The target is a bacterial histidine kinase/HSP90-like ATPase domain-containing protein.

Target sequence: MESQDFHKLLEQRRTFFCYSGLLSEDVLSTFSSIVREQVNEMEDDAEITKRVFGIFVEQAQNVIRYSKERIATGGTGTVAISRAEDGFLVEAINPMDEQNVVDLRQNLAELKVMDSKELRRAYKQRLRDGPPEGSKGAGLGFIEMARKADRFEFDFVGSTELLFVFKVWIKEVSS

Starting nanobody, numbered sequentially along the chain: QVQLVESGGGLVQPGRSLRLSCAASGYTSDIYNAAWYRQAPGKQRELVASINGYDSLDYADSVKGRFTISRDNGKNTVYLQMNSLKPEDTAVYYCNVFHSRYWGQGTQVTVSS

Structure prediction before any mutation:
């Protein structure tokens, strides 16, 4: 891919933040103030800014936790933030272990059909149970993103290298 | 590897206050998601308070109005301010950050006359 083609792709997607590589809590902390500042410059509503930033953090932490390509301090993946027509898109992509797909797919499909009351109940219950030993499908972060999103979509793509894709849209409220 | 170190517990009389602290040892990352849990002898661990990356707060009904969770990202520390302590608050208190599966040693809070 030529450099101008890559630049045009980002312009077409209206992506203003993109990180691709080894993602750790330290890398996340380093970028957090920059991401918050960029969103604040684009959005006057503090609640929208909190939702966008909170979802960015959850997406990054999910890459760290769920990427098939992990080391002790982090995981490989991509997190990007783009302007959508009526708000923001926060997306994450990471390699996924096939052994984790069945449960994760089912858990996310269940979240997709829950209403706001069901999601709040699921979040409260998961919070009360605390984090279990080891990684399990839809964790606390996914439930909270489903609660805070206006829309979310997930997919498992590829055949040789399986990729997990999670997209969250946050709509701007009327100005 | 992240290690969570709770501190600030002790023996206090009913009605008094304590402030618990939780720091990630050898870790400089900001804290976005944090919770305090407690466990009394012979009982299951229960949620006390939580704060998430959206600044949403949750408290157990038994502590609402008396306890306050907060964080200081400049110090990578989470706090639990415990006011109007009661004997039923006696427990080992644990923090959890980054949705960690690791639990520290906890800090003992004992509320007794």
């Amino acid at each position: 891919m030529e450099s101008q083609d890559f630049h045009k792709l980002l312009e077409q997607r209206r992506t203003f933040f993109c990180y691709s590589g080894l993602l750790s809590e330290d890398v996340l902390s380093t970028f957090s103030s920059i991401v918050r500042e960029q969103v604040n410059e684009m959005e006057d509503d503090a609640e929208i800014t909190k939702r966008v930033f909170g979802i960015f953090v959850e997406q990054a932490q999910n890459v760290i936790r769920y990427s098939k390509e992990r080391i002790a301090t982090g995981g490989t993946g991509t997190v990007a933030i783009s302007r959508a027509e009526d708000g923001f898109l926060v997306e994450a992509i990471n390699p996924m272990d096939e052994q984790n797909v069945v449960d994760l797919r089912q858990n996310l499909a269940e979240l997709k059909v829950m209403d706001s009351k069901e999601l709040r109940r699921a979040y409260k219950q998961r919070l009360r149970d605390g984090p279990p030993e080891g990684s399990k499908g839809a964790g606390l972060g996914f439930i909270e993103m489903a609660r805070k999103a206006d829309r979310f979509e997930f997919d498992f793509v590829g055949s040789t290298e399986l990729l997990f894709v999670f997209k969250v849209w946050i709509k701007e409220v009327s100005s | 590897q992240v290690q969570l170190v709770e501190s600030g517990g002790g023996l206090v009389q009913p009605g008094r206050s304590l402030r618990l602290s939780c720091a990630a040892s050898g870790y400089t990352s900001d804290i976005y998601n944090a919770a305090w849990y407690r466990q009394a002898p012979g009982k299951q661990r229960e949620l006390v308070a939580s704060i998430n990356g959206y600044d949403s707060l949750d408290y157990a009904d038994s502590v609402k109005g008396r306890f306050t969770i907060s964080r200081d990202n400049g110090k990578n520390t989470v706090y639990l301010q415990m006011n109007s302590l009661k004997p039923e608050d006696t427990a080992v208190y644990y923090c959890n950050v980054f949705h960690s599966r690791y639990w520290g040693q906890g800090t003992q809070v004992t509320v007794s006359s």

All structures and outcomes here are computed predictions, not measurements.

The first candidate is Tyr32Lys in the binder's CDR1, where the tyrosine rests against target Leu28, Phe53 and Val57 and hydrogen-bonds to target Ser32. Predicted affinity decreases sharply, and the starting sequence remains the working design. The variant cannot be placed reliably on the target, probably because a charged lysine is a poor substitute for a ring on this hydrophobic patch.

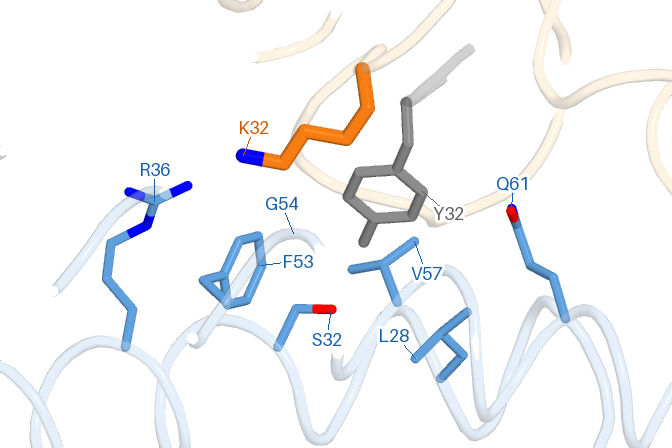
Tyr32Lys is shown with the old side chain gray, the new one orange, and target residues including Leu28, Phe53 and Val57 blue. Each close-up shows one of several predicted models, with close polar atoms joined by dashes; the text goes by what most predictions agree on, which may be fewer bonds.

Ser29Thr alters a CDR1 serine that hydrogen-bonds to target Asp26 and the backbone of target Glu25. The modelled interaction is essentially unchanged, so serine stays. Threonine touches target Ser29 instead, and a new salt bridge between binder Asp55 and target Lys50 may offset the lost bonds.

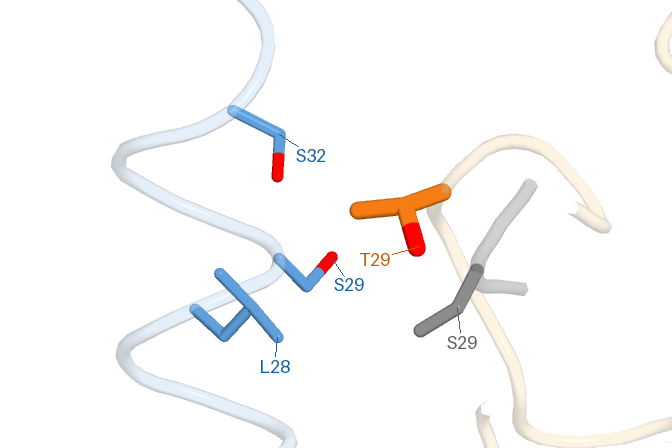
Ser29Thr appears near target Leu28, Ser29 and Ser32, with the old binder overlaid on the new pose.

In CDR2, Ser56Asp replaces a serine that only grazes target Glu144 and Lys148. This candidate outperforms the working design in silico and takes its place. The aspartate forms a salt bridge with target Lys148, which likely outweighs the contacts lost at binder Asp30 and Leu47.

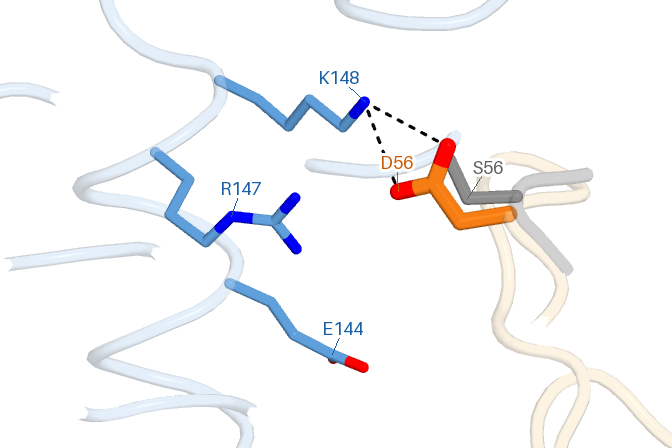
Ser56Asp is shown with target Glu144, Arg147 and Lys148.

Asp30Asn removes the charge from a CDR1 residue in faint contact with target Ser29. Predicted affinity holds steady, and the mutation is not kept. The asparagine's hydrogen bond to that serine uses its backbone, suggesting that the side chain matters little.

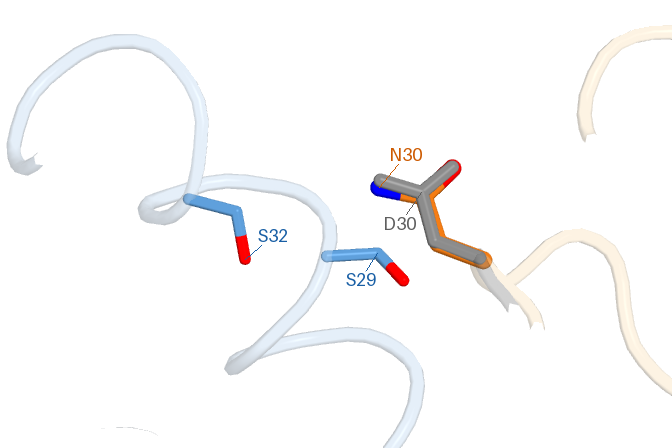
Asp30Asn appears beside target Ser29 and Ser32.

Phe98Gln changes a CDR3 ring that lies against target Glu25. The modelled interaction gets stronger, and the mutation joins the working design. Glutamine only brushes target Glu25, Gln61 and Arg65, while binder Asn33 loses its hydrogen bond to target Gln61, so the contacts do not explain the gain. A polar amide may simply suit these charged surroundings better.

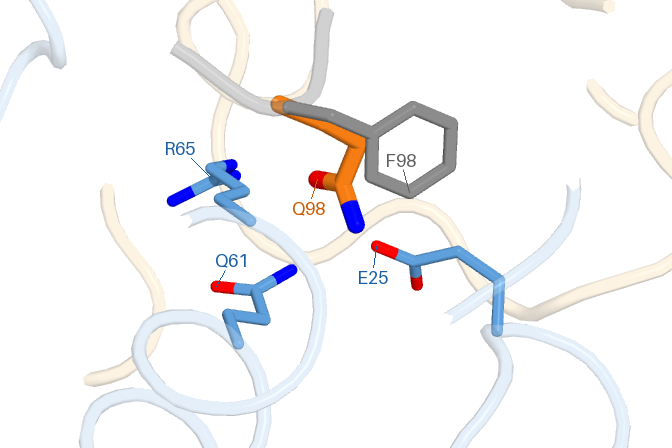
Phe98Gln is drawn with target Glu25, Gln61 and Arg65.

Gly53Ala adds a methyl group in CDR2, where the glycine scarcely reaches target Gly54. Predicted affinity increases, and alanine is carried forward. It meets target Val57, plausibly filling a small hydrophobic gap. Binder Asp30, Tyr32 and Asn33 also gain contacts, although binder Thr28 and Ser29 lose hydrogen bonds.

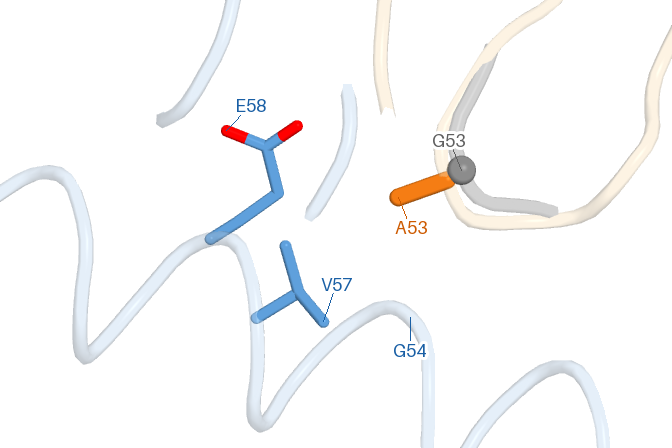
Gly53Ala is shown near target Gly54, Val57 and Glu58.

Next door in CDR2, Tyr54Arg replaces a ring nestled among target Arg51, Gly54, Ile55, Glu58, Glu144 and Lys148. The mutation is expected to hurt badly and is dropped. Arginine forms a salt bridge with target Glu47 but lies close to the positive target Lys148, and binder Asn52 loses its hydrogen bond to target Tyr123. A site lined with both acids and bases may struggle to accommodate another charge.

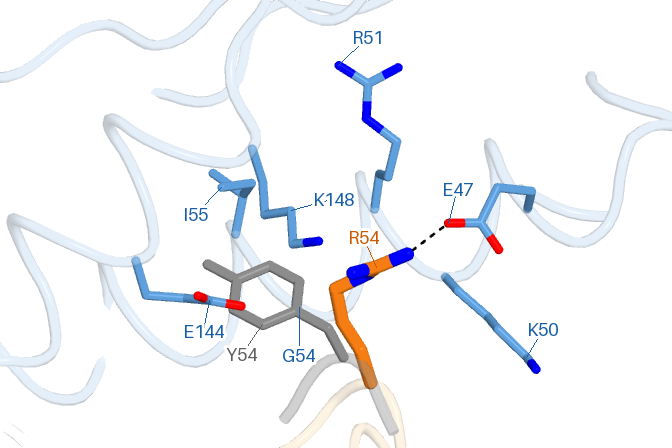
Tyr54Arg appears among target Glu47, Lys50, Arg51 and Lys148.

Asn33Pro substitutes a CDR1 asparagine that hydrogen-bonds to target Glu58 and Gln61. The candidate underperforms in silico, so asparagine stays. Proline makes no lasting contact, the binder shifts, and binder Ser29 lets go of target Glu25 and Asp26. Both the missing amide and proline's constrained backbone could contribute.

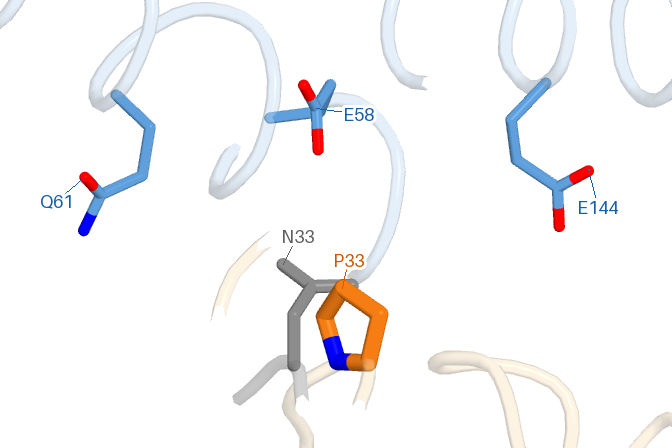
Asn33Pro is drawn with target Glu58, Gln61 and Glu144.

Tyr54Lys puts a flexible amine in place of the CDR2 ring that contacts target Arg51, Glu144, Lys148 and their neighbours. The modelled interaction gets much weaker, and the working design stands. No dependable pose emerges, so a charge mismatch like arginine's is only an inference.

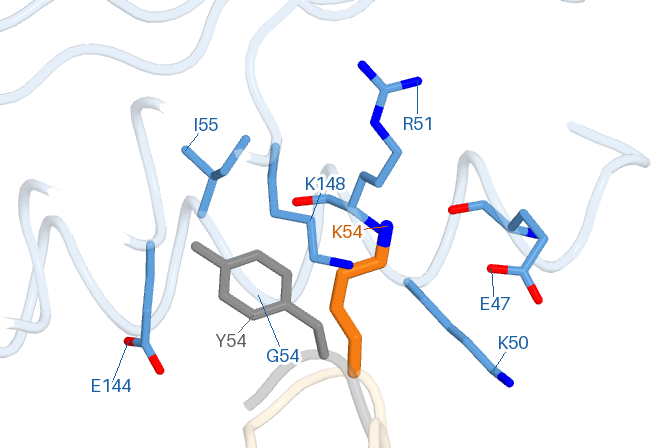
Tyr54Lys is overlaid on the earlier design's pose, near target Arg51, Glu144 and Lys148.

Tyr54Asp brings a short, negative side chain to the same site, where the tyrosine touches both acidic and basic target residues. Predicted affinity decreases steeply, and tyrosine is retained. Aspartate touches target Lys50 and pairs with target Lys148 but sits near the negative target Glu144, while binder Asn52, Asn96 and Trp103 lose contacts. A charge of either sign seems to meet a repelling neighbour here.

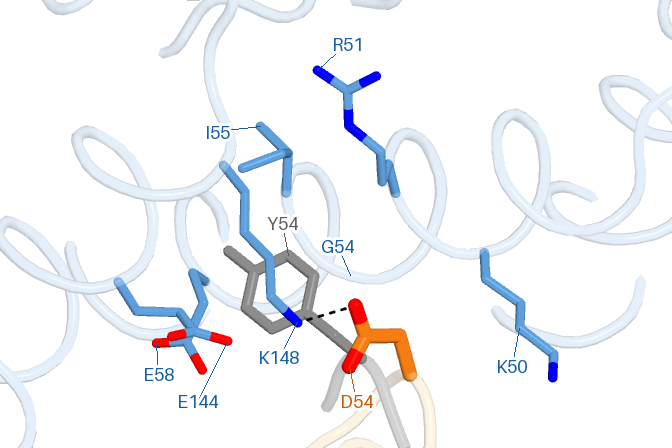
Tyr54Asp is shown with target Lys50, Glu144 and Lys148.

Asp55Glu lengthens a CDR2 acid that leans on target Lys50. The candidate performs about the same in silico and is set aside. Glutamate adds a salt bridge to that lysine, but pairing two flexible, hydrated side chains may bring little net benefit.

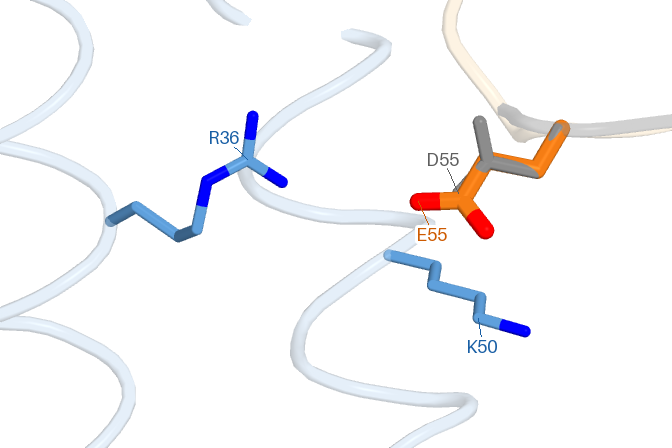
Asp55Glu appears with target Arg36 and Lys50.

Asp58Asn neutralizes a CDR2 residue that forms a salt bridge with target Lys124 and touches target Leu127. The mutation is expected to make little difference, so aspartate remains. Asparagine keeps the leucine contact without the salt bridge, which suggests that this charge pair contributes little.

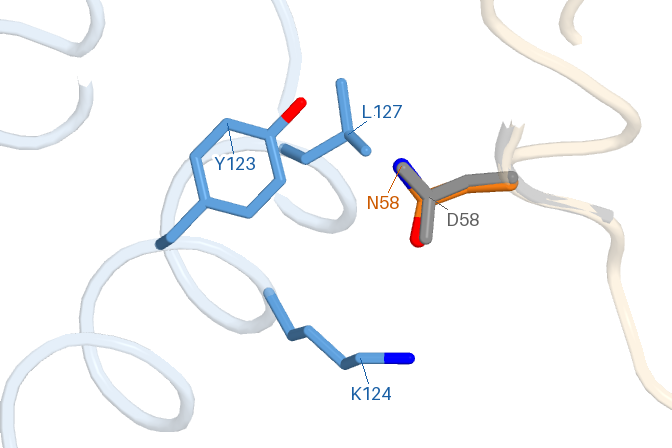
Asp58Asn is drawn beside target Tyr123, Lys124 and Leu127.

With Tyr54Thr, a small, neutral side chain replaces the CDR2 ring that spans target Ile55, Glu58, Lys148 and nearby residues. Predicted affinity stays level, and the working design keeps tyrosine. Threonine touches target Gly54 and Lys148 and hydrogen-bonds to target Glu144, while binder Leu47 and Ala53 gain contacts. The ring appears replaceable when no charge is introduced.

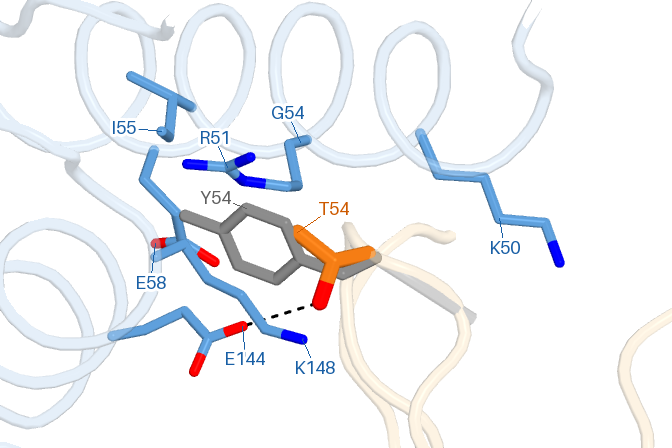
Tyr54Thr is shown among target Gly54, Glu144 and Lys148.

Ala53Arg exchanges the CDR2 methyl resting on target Val57 for a long, positive side chain. The modelled interaction gets weaker, so alanine stays. Arginine makes a salt bridge with target Glu58 and a hydrogen bond to target Gln61, but it approaches the positive target Arg65, and binder Ser29 and Asp30 lose hydrogen bonds. Repulsion and the disturbance to CDR1 probably cost more than the new bonds return.

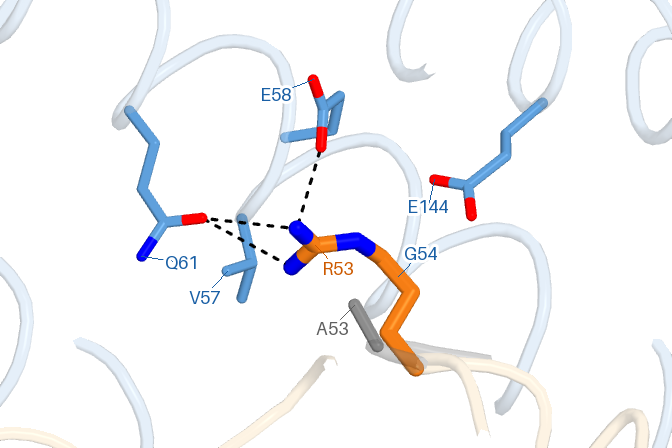
Ala53Arg appears near target Val57, Glu58 and Gln61.

Tyr54Ser leaves a short hydroxyl side chain where the CDR2 ring meets target Arg51, Gly54, Glu144 and their neighbours. In silico it roughly matches the working design and is not adopted. Serine hydrogen-bonds to the backbone of target Lys50, and binder Leu47 and Ala53 again gain contacts. This supports the idea that neutrality matters more than size here.

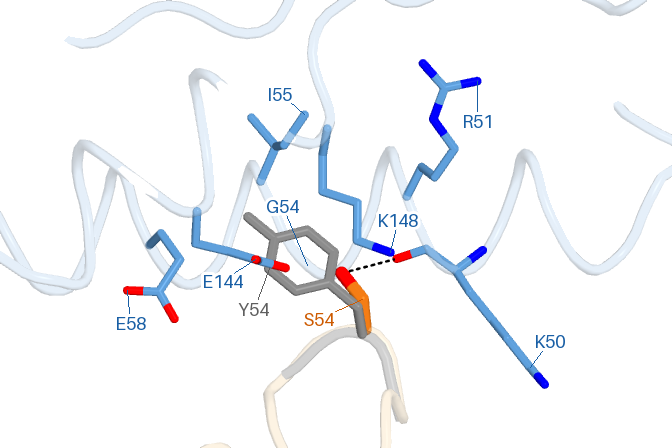
Tyr54Ser is drawn with target Lys50, Arg51 and Gly54.

Ser50Pro changes a serine at the start of CDR2 that sits against target Leu127. Predicted affinity decreases, and the mutation is discarded. Proline still touches the leucine, but binder Asp58 no longer does, and binder Gln98 and Trp103 lose hydrogen bonds. Proline may distort the strand enough to unsettle these contacts.

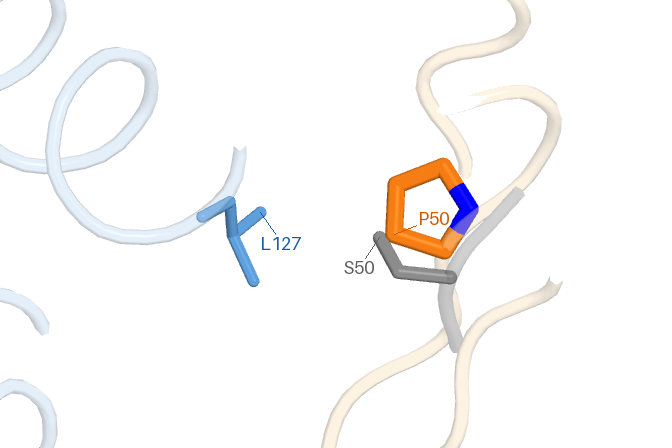
Ser50Pro is shown beside target Leu127.

The best design overall combines Gly53Ala, Ser56Asp and Phe98Gln. It far outperforms the starting nanobody in silico, and its interface is predicted with confidence.

Final sequence: QVQLVESGGGLVQPGRSLRLSCAASGYTSDIYNAAWYRQAPGKQRELVASINAYDDLDYADSVKGRFTISRDNGKNTVYLQMNSLKPEDTAVYYCNVQHSRYWGQGTQVTVSS

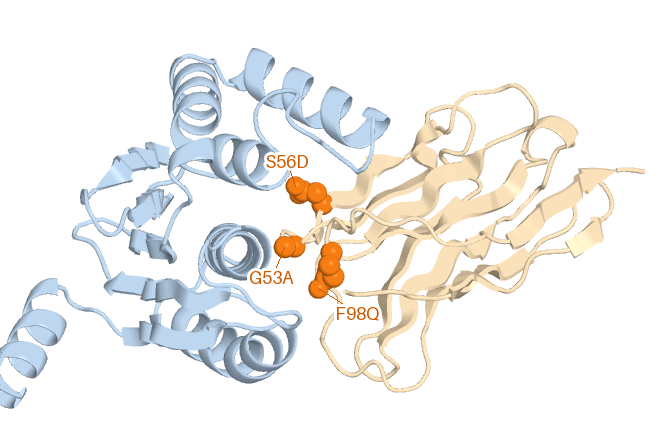
The whole final complex shows the target in pale blue and the binder in pale orange, with the side chains from Gly53Ala, Ser56Asp and Phe98Gln as orange spheres.

Against this target, the predictions favor an aromatic residue at binder position 32 over target Leu28, Phe53 and Val57, with a small alanine at binder position 53 also touching that valine. They favor a hydrogen-bonding asparagine at binder position 33 for target Glu58 and Gln61, and an acid at binder position 56 for target Lys148. At binder position 98 they prefer glutamine, which hydrogen-bonds to target Glu25 in the final model, to phenylalanine. Binder position 54 does best uncharged, with tyrosine, threonine and serine about equal.

On the binder, the predictions disfavor lysine at 32, arginine at 53, either charge at 54, and proline at 33 or 50. An added salt bridge is not enough to raise predicted affinity, especially when the new side chain also lands beside a like charge.